Side-chain substitutions in a minibinder against a DUF4296 protein

The surface covered by the binder lay on the helices of a DUF4296 domain-containing protein from Chitinophagaceae, where methionines, leucines and aromatic rings were interspersed with charged side chains. The binder was an 87-residue miniprotein, and each mutant was compared with the incumbent, the best design up to that point. All structures and binding effects were computed estimates that only experiment could confirm.

Target sequence: MSKFRLVVILLFSLAACRSNSSKNGILVADSMKVVMWDMMRADEVYLRMTAKDSTAAKRKENIRLYEQVFAIHGITKKQFDSSYRYYASHPSDFKRLLDSLDTYATRERSRLFEKKYGEPK

Starting binder sequence: MLEEKFKKEVKEAAKKYPEIIRKEAEDGADKLLKELDKKGVKLTEEKLDELKDIFSSFIKIAYKNSGNKEQIKQSYFFFLRFLDEIL

Predicted starting complex, target first:
């Protein structure tokens, strides 16, 4: 067995284990803030959908968009809900998370504005 | 007594924001108090300060992230989830 095959197998195993091993993991604040921000951006998409088609709310389009956010981040709904429960039950940590999210959201909004209207130079 | 203090503090925290944000903040505070009463949870001075700080953060985030009043209402869903977890 070559050392290259072992390395490739280990890399795939680490990725698979990370996905499987996160069911009880609590997202650290830096990760949680990015997930929550992406969910808020999914809310913006949802609002545009309901403006075009008022039945989108009945079809749970916001839930579907949240599931896409979870998939992008390699987490499950259960992991997100457990993490949110952890922060909600630890008010000092939650306040710190929300302050970090506010700062992150401000930076991301500025970046998106610059990308849309700003010159790259 | 503490409930009335909480409602006053939320109203003051929301005073500097547009009316739609103030209304959502006041409605959320009323929902919180109803959920606390329904679950038999008693407010303490310490718990009230924590709830005020968390609620103020959600108001600020909702204002910053909103492009319109519908986005403000969606940001309210995160506050409702917080209420469900602490109650």
């Amino acid at each position: 067995m070559s050392k290259f095959r072992l390395v490739v197998i280990l890399l795939f195993s680490l990725a698979a284990c990370r996905s499987n091993s996160s069911k009880n993991g609590i997202l650290v604040a830096d990760s949680m803030k990015v997930v929550m921000w992406d969910m808020m951006r999914a809310d913006e998409v949802y609002l545009r959908m309901t403006a075009k088609d008022s039945t989108a709310a009945k079809r749970k389009e916001n839930i579907r968009l949240y599931e896409q956010v979870f998939a992008i981040h390699g987490i499950t709904k259960k992991q997100f809900d457990s993490s949110y429960r952890y922060y909600a039950s630890h008010p000092s940590d939650f306040k710190r998370l929300l302050d970090s999210l506010d700062t992150y959201a401000t930076r991301e909004r500025s970046r998106l504005f610059e990308k849309k209207y700003g010159e790259p130079k | 007594m503490l409930e009335e203090k909480f409602k006053k503090e939320v109203k003051e925290a929301a005073k500097k924001y547009p009316e739609i944000i103030r209304k959502e903040a006041e409605d959320g505070a009323d929902k919180l108090l109803k959920e606390l009463d329904k679950k038999g949870v008693k407010l303490t001075e310490e718990k009230l300060d924590e709830l005020k700080d968390i609620f103020s953060s959600f108001i600020k985030i909702a204002y910053k992230n909103s492009g319109n009043k519908e986005q403000i209402k969606q940001s309210y869903f995160f506050f409702l989830r917080f209420l469900d977890e602490i109650l």

1. Ile86 to Val altered a loop residue of the starting binder, which had no reliably modelled position on the target. The substitution was predicted to make the binder stickier, and the mutant became the incumbent. Val86 rested against target Arg85 and Ala88. The shorter branched side chain may have fitted there more easily, although there were no earlier contacts for comparison.

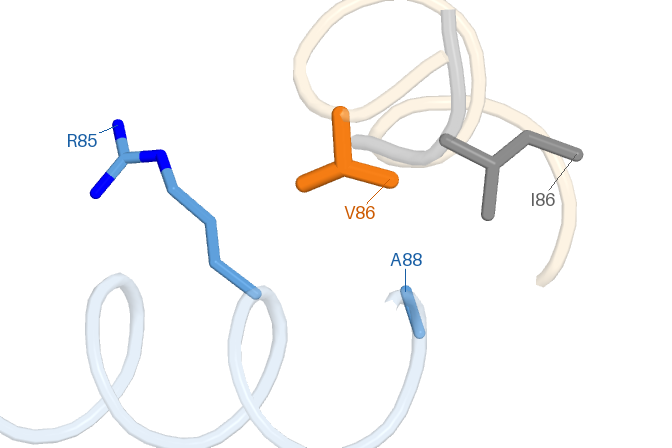
Binder Ile86 to Val beside target Arg85 and Ala88, with the old side chain gray, the new one orange and target residues blue. The close-ups each come from a single predicted structure, whose polar contacts are dashed; a bond that most other predictions lack is treated as absent in the text.

2. Phe79 to Ile, in the binder's fourth helix, replaced a ring that lay against target Met36, Met40 and Leu98, while its backbone hydrogen-bonded to target Tyr84. Predicted binding deteriorated, and Phe79 stayed. Isoleucine only grazed Tyr84, suggesting that this hydrophobic patch needed the reach and breadth of a ring.

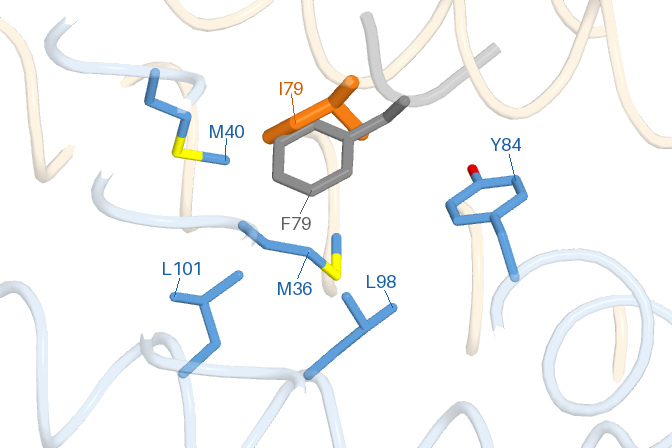
Binder Phe79 to Ile, with target Met36, Met40, Tyr84 and Leu98.

3. Glu3 to Lys, Lys64 to Arg and Asn65 to His came together. Glu3 had no lasting target contact. In the third helix, Lys64 formed a salt bridge with target Asp102 and a hydrogen bond to Thr106, while Asn65 touched target Trp37 and made a backbone hydrogen bond to Arg109. The modelled complex was tighter, and all three substitutions were carried forward. Lys3 remained uninvolved, and Arg64 kept the lysine's interactions while adding a backbone hydrogen bond to Arg109. His65 packed against target Trp37, Ala105 and Thr106 and hydrogen-bonded to Asp102 and Arg109. A small polar ring plausibly suited this mixed surface, but no substitution could be credited individually.

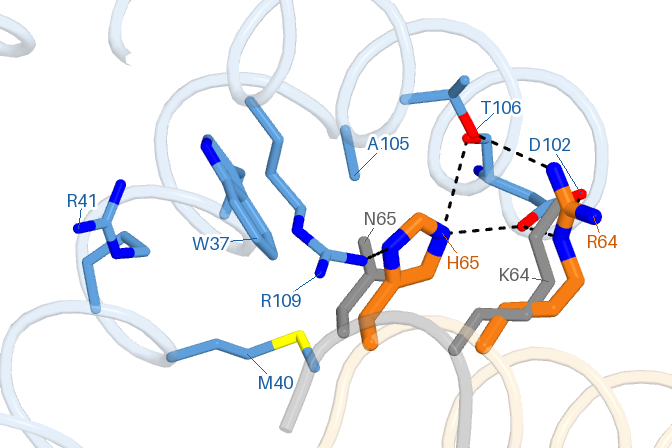
Binder Lys64 to Arg and Asn65 to His, with target Trp37, Asp102, Ala105, Thr106 and Arg109.

4. Ser66 to Phe enlarged a binder loop residue that made no persistent contact. The mutant was expected to bind more weakly than the incumbent and was dropped. The ring reached target Trp37 and Met40, but binder His65 lost its hydrogen bond to target Arg109, and binder Phe79 lost its contact with Met36 and its backbone bond to Tyr84. In this setting, the disturbance apparently outweighed the added packing.

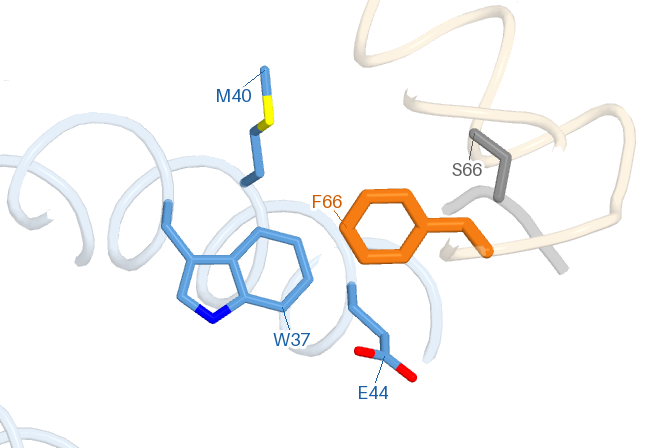
Binder Ser66 to Phe, with target Trp37, Met40 and Glu44.

5. His65 to Trp exchanged the binder ring that touched target Trp37, Ala105 and Thr106 and hydrogen-bonded to Asp102 and Arg109. Against the incumbent, this mutant was probably the weaker binder in the model, so histidine remained. Tryptophan lay against target Trp37 and Met40 without those hydrogen bonds. Its extra hydrophobic surface seemed a poor trade for histidine's polar interactions.

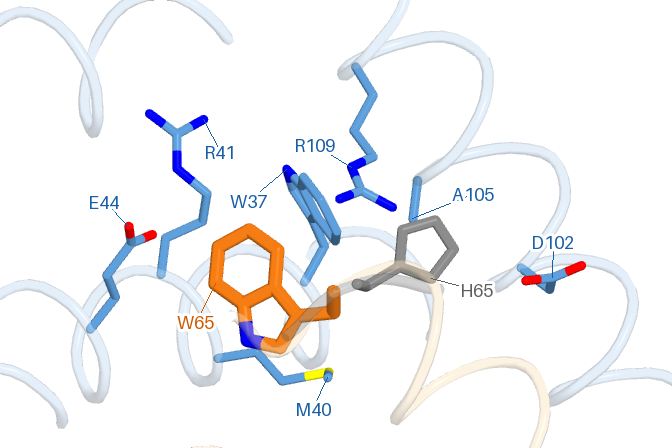
Binder His65 to Trp, with target Trp37, Met40, Asp102, Ala105 and Arg109.

6. Ile54 to Glu put a charge in the binder's third helix, where isoleucine had met target Phe94 and Leu98. The substitution sharply reduced predicted binding and was rejected. The mutant could no longer be placed reliably on the target, most likely because a carboxylate is costly to strip of water and bury against nonpolar side chains.

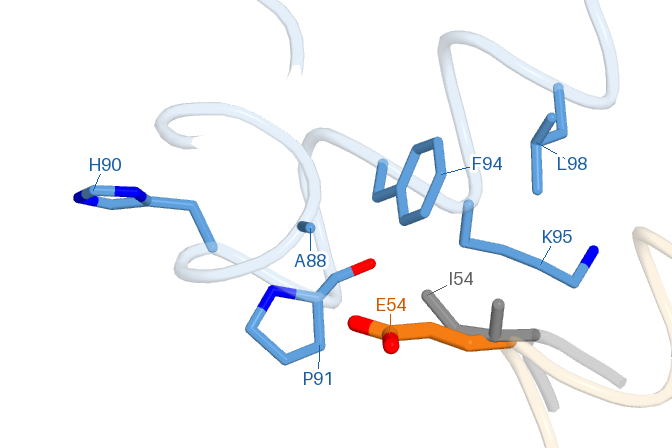
Binder Ile54 to Glu, overlaid on the earlier design's pose, with target Pro91, Phe94, Lys95 and Leu98.

7. Phe58 to Leu, Arg81 to Tyr and Glu85 to Ile were combined. Binder Phe58 had packed against target Phe94 and Leu98, binder Arg81 had brushed Met39 and Tyr84, and binder Glu85 had formed a salt bridge with target Arg85. The changes left the binder less sticky in the model, and none was kept. Leu58 touched only Leu98, Tyr81 found no steady partner, and Ile85 lay against target Asp81. Losing either the ring contact or the charge pair could have contributed.

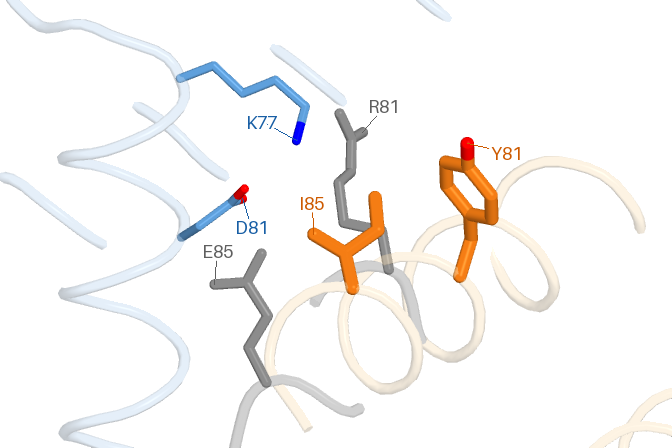
Binder Glu85 to Ile and Arg81 to Tyr, with the old binder overlaid on the new pose, near target Lys77 and Asp81.

8. Ile54 to Phe, Ser57 to Ala and Val86 to Thr altered binder residues that touched, respectively, target Phe94 and Leu98, Leu98 alone, and Ala88. Computed binding deteriorated greatly, and the incumbent stood. Phe54 and Ala57 kept the same partners, Thr86 barely reached Ala88, and binder Arg64 and His65 lost hydrogen bonds involving backbone atoms. Crowding at position 54 or polarity at 86 might have been responsible, but the contacts did not fully explain so large a loss.

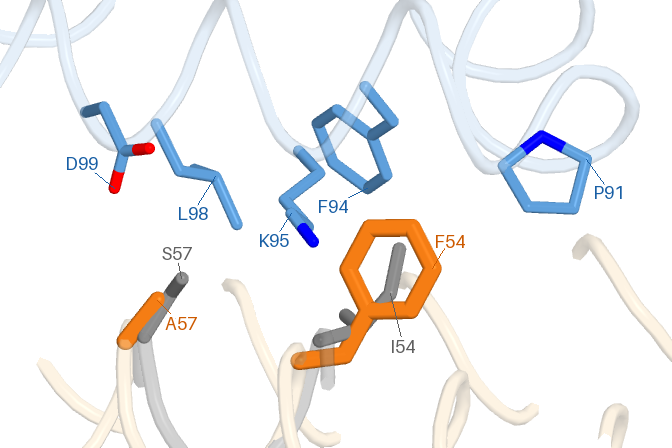
Binder Ile54 to Phe and Ser57 to Ala, with target Phe94, Lys95 and Leu98.

9. Phe58 to Tyr, Ile61 to Lys and Val86 to Leu followed. Binder Phe58 had rested on target Phe94 and Leu98, Ile61 on Leu98 and Asp102, and Val86 on Ala88. With these substitutions the complex was predicted to be far weaker, and they were discarded. No dependable binding arrangement emerged. A hydroxyl and a charge beside target Leu98 were plausible causes, although the larger side chain at binder position 86 could not be excluded.

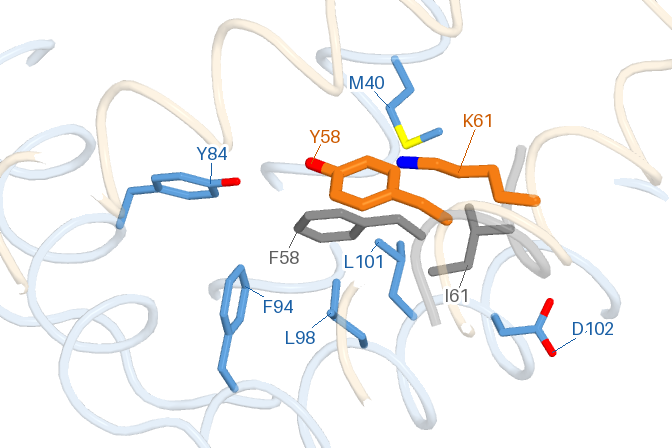
Binder Phe58 to Tyr and Ile61 to Lys, overlaid on the earlier design's pose, with target Phe94, Leu98 and Asp102.

10. Glu85 to Met neutralized the binder loop residue that lay against target Arg85 and paired with its charge. Weaker binding was expected of this mutant, and glutamate was retained. Methionine merely skimmed target Asp81 and Arg85, while binder Gln74 lost contact with target Leu47, and binder Phe78 and Phe79 with Met40. The salt bridge may therefore have helped to seat the neighbouring helix.

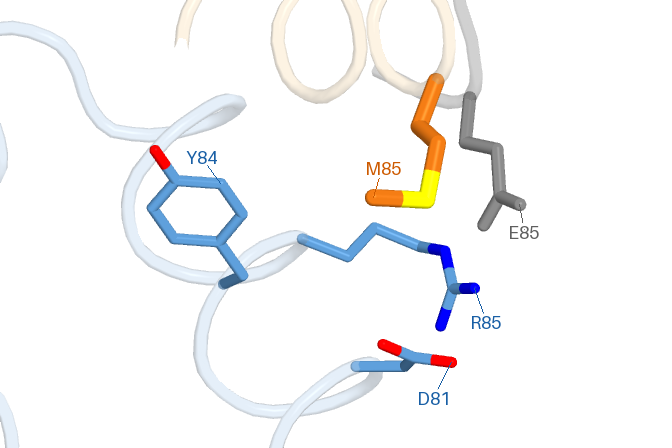
Binder Glu85 to Met, with target Asp81, Tyr84 and Arg85.

11. Ile54 to Leu, Ser66 to Phe and Gln74 to Met were made together. Binder Ile54 had touched target Phe94 and Leu98, Ser66 had no steady partner, and Gln74, in the fourth helix, had touched target Asp43 and Leu47. The mutant was predicted to be much the stronger binder and became the incumbent. Leu54 met target Phe94 and Lys95, Phe66 met Trp37 and Met40, and Met74 met Asp43 and Tyr46. Binder Phe78 gained packing and a backbone hydrogen bond with target Tyr84, and binder Phe82 reached Arg85, though Phe79 lost Met36 and Leu101. Since Ser66 to Phe had been unfavourable alone, its companions either outweighed it or allowed a seating that accommodated the ring.

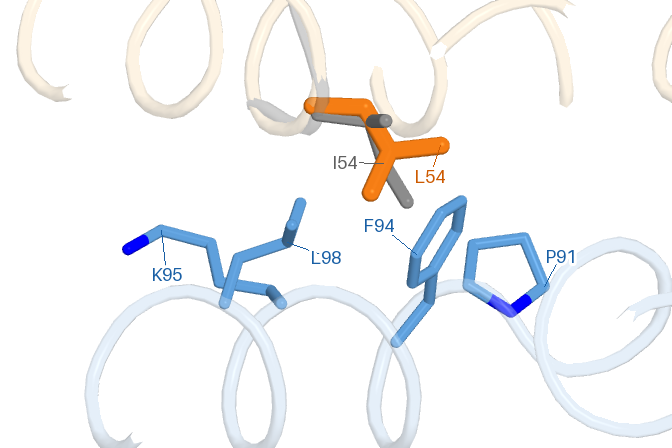
Binder Ile54 to Leu, with target Pro91, Phe94, Lys95 and Leu98.

12. Ser57 to Ala, Gln71 to Thr and Glu85 to Ser shortened binder side chains that had engaged target Leu98, Leu47 and Arg85, respectively. Together they greatly reduced modelled binding and were not kept. Ala57 touched target Lys95 and Leu98, Thr71 scarcely reached Leu47, and Ser85 had a backbone hydrogen bond in place of the salt bridge. Despite new packing by binder Phe58 and Ile61, binder Phe78 and Phe79 lost target Met40, as they had when Glu85 alone was replaced.

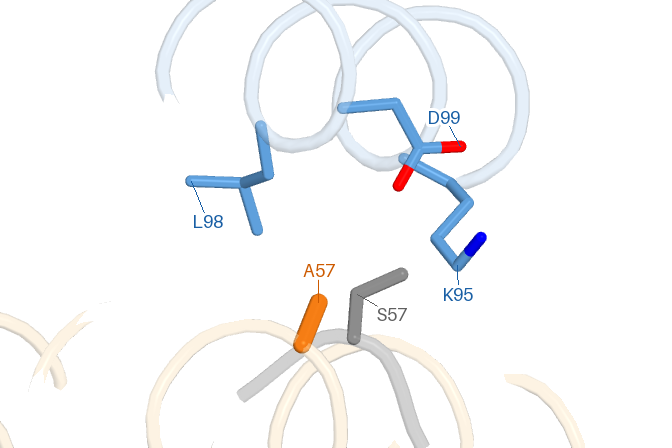
Binder Ser57 to Ala, with target Lys95, Leu98 and Asp99.

13. Phe58 to Leu was next joined by Arg81 to Met and Phe82 to Ser. Binder Phe58 had contacted target Phe94 and Leu98; in the loop, Arg81 had contacted target Tyr84, and Phe82 target Asp81, Tyr84 and Arg85. The binder was computed to be far less sticky, and the incumbent remained. Leu58 retained only Leu98, both loop residues disengaged, and the binder shifted, its His65 and Phe66 leaving target Trp37. Removing two rings probably took away packing that had held it in register.

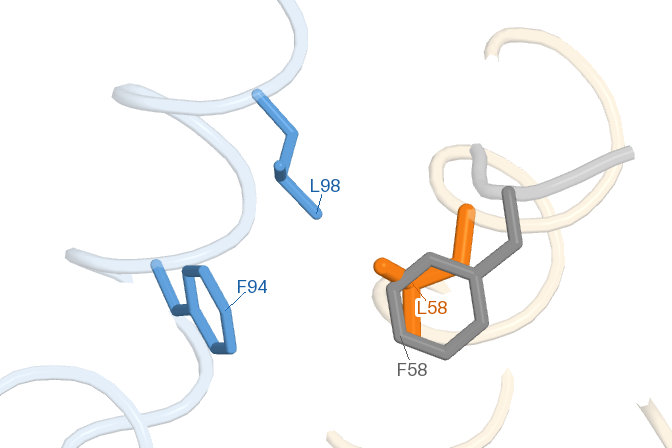
Binder Phe58 to Leu, with target Phe94 and Leu98.

14. Phe82 to Ile changed only the binder ring lying across target Asp81, Tyr84 and Arg85. Predicted binding fell steeply, so Phe82 stayed. Isoleucine touched just Tyr84, and binder Phe78 lost both its packing and its backbone bond with that tyrosine. Hydrophobicity alone appeared insufficient here; the flat ring may also have supported its neighbour.

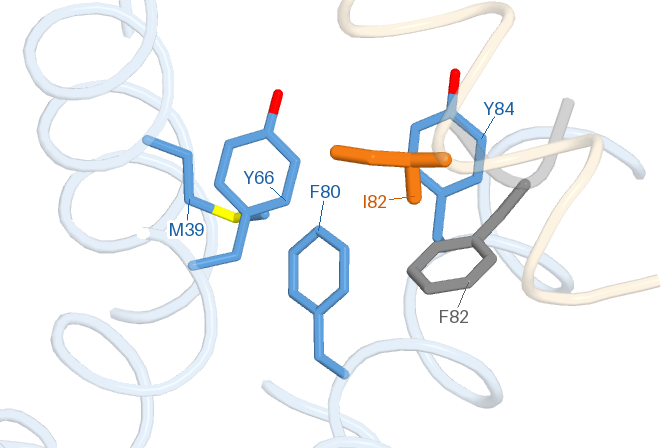
Binder Phe82 to Ile, with the old binder overlaid on the new pose, near target Met39, Phe80 and Tyr84.

15. Met1 to Gly, at a binder terminus without steady contacts, accompanied Gln71 to Thr and Glu85 to Ser, whose original residues touched target Leu47 and paired with Arg85. The modelled complex was much weaker, and the mutant was set aside. Gly1 stayed uninvolved, Thr71 hardly met Leu47, and Ser85 touched Arg85 without a salt bridge. Binder Lys60 also lost its salt bridge to target Asp102. The substitutions shared with mutant 12 were the likeliest cause, though their separate shares were unresolved.

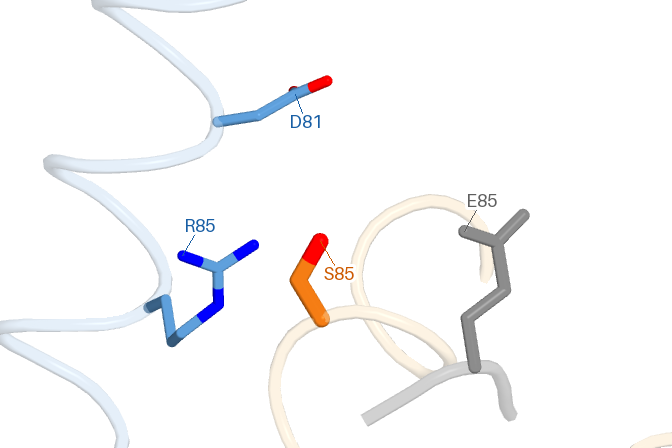
Binder Glu85 to Ser, with the old binder overlaid on the new pose, near target Asp81 and Arg85.

16. Arg81 to Lys preserved the charge of a binder residue lying against target Tyr84. The mutant was expected to bind far more weakly and was rejected. Lysine kept that contact and even gained a salt bridge to target Asp81, but binder Phe66 lost target Trp37, Phe79 lost Met40, and Phe78 lost its backbone bond to Tyr84. Arginine's flat guanidinium group perhaps maintained a geometry that charge alone could not.

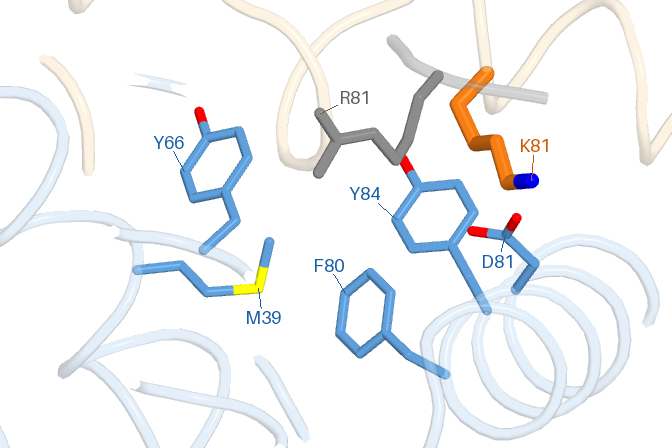
Binder Arg81 to Lys, with target Phe80, Asp81 and Tyr84.

17. Leu36 to Ala, at a second-helix site without steady target contact, was combined with Arg81 to Lys and Phe82 to Ile. Binder Arg81 had touched target Tyr84, and Phe82 target Asp81, Tyr84 and Arg85. This was predicted to be a far weaker binder than the incumbent, which was retained. Ala36 made no lasting contact, Lys81 again paired with Asp81, and Ile82 met target Tyr84, Ala88 and Phe94, while binder Phe78 lost Met36. Each loop substitution had been costly alone, and their new contacts apparently did not compensate.

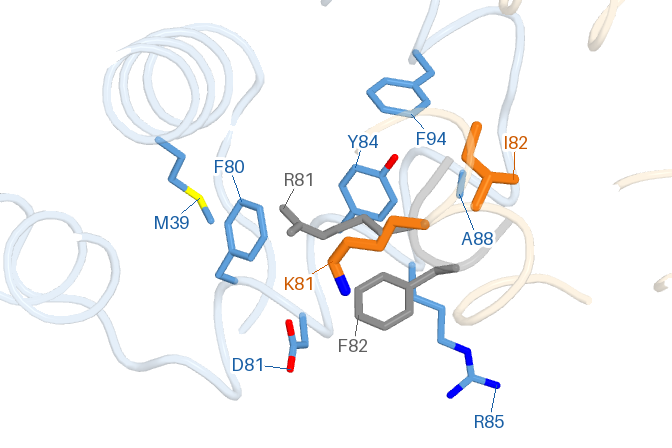
Binder Phe82 to Ile and Arg81 to Lys, with target Asp81, Tyr84, Arg85, Ala88 and Phe94.

The best design overall was mutant 11, with a confidently modelled interface and far better predicted binding than the start. It carried Glu3 to Lys, Ile54 to Leu, Lys64 to Arg, Asn65 to His, Ser66 to Phe, Gln74 to Met and Ile86 to Val.

Final binder sequence: MLKEKFKKEVKEAAKKYPEIIRKEAEDGADKLLKELDKKGVKLTEEKLDELKDLFSSFIKIAYRHFGNKEQIKMSYFFFLRFLDEVL

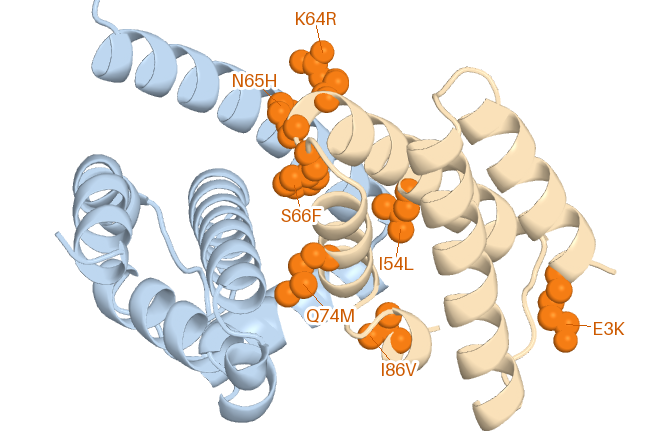
The whole final complex, with the target pale blue, the binder pale orange and side chains that differ from the start as orange spheres.

The predictions favoured a hydrophobic centre with a polar rim. Binder Leu54, Phe58 and Ile61 covered the patch around target Phe94 and Leu98, while binder Phe78, Phe79 and Phe82 spanned target Met40, Tyr84 and their neighbours. Single substitutions supported phenylalanine at 79 and 82, and an uncharged side chain at 54. Binder Leu54, Phe66 and Met74 were favoured only as a set.

At one edge, binder Lys60 and Arg64 supplied positive charge for target Asp102, and His65 combined packing with hydrogen bonds. At the other, the models preferred binder arginine at 81 against target Tyr84, glutamate at 85 opposite target Arg85, and a compact valine at 86 beside target Ala88. They argued against burying charge in the hydrophobic patch, trimming the central rings, enlarging His65 to tryptophan or neutralizing Glu85, and against gaining a local contact at the expense of packing elsewhere.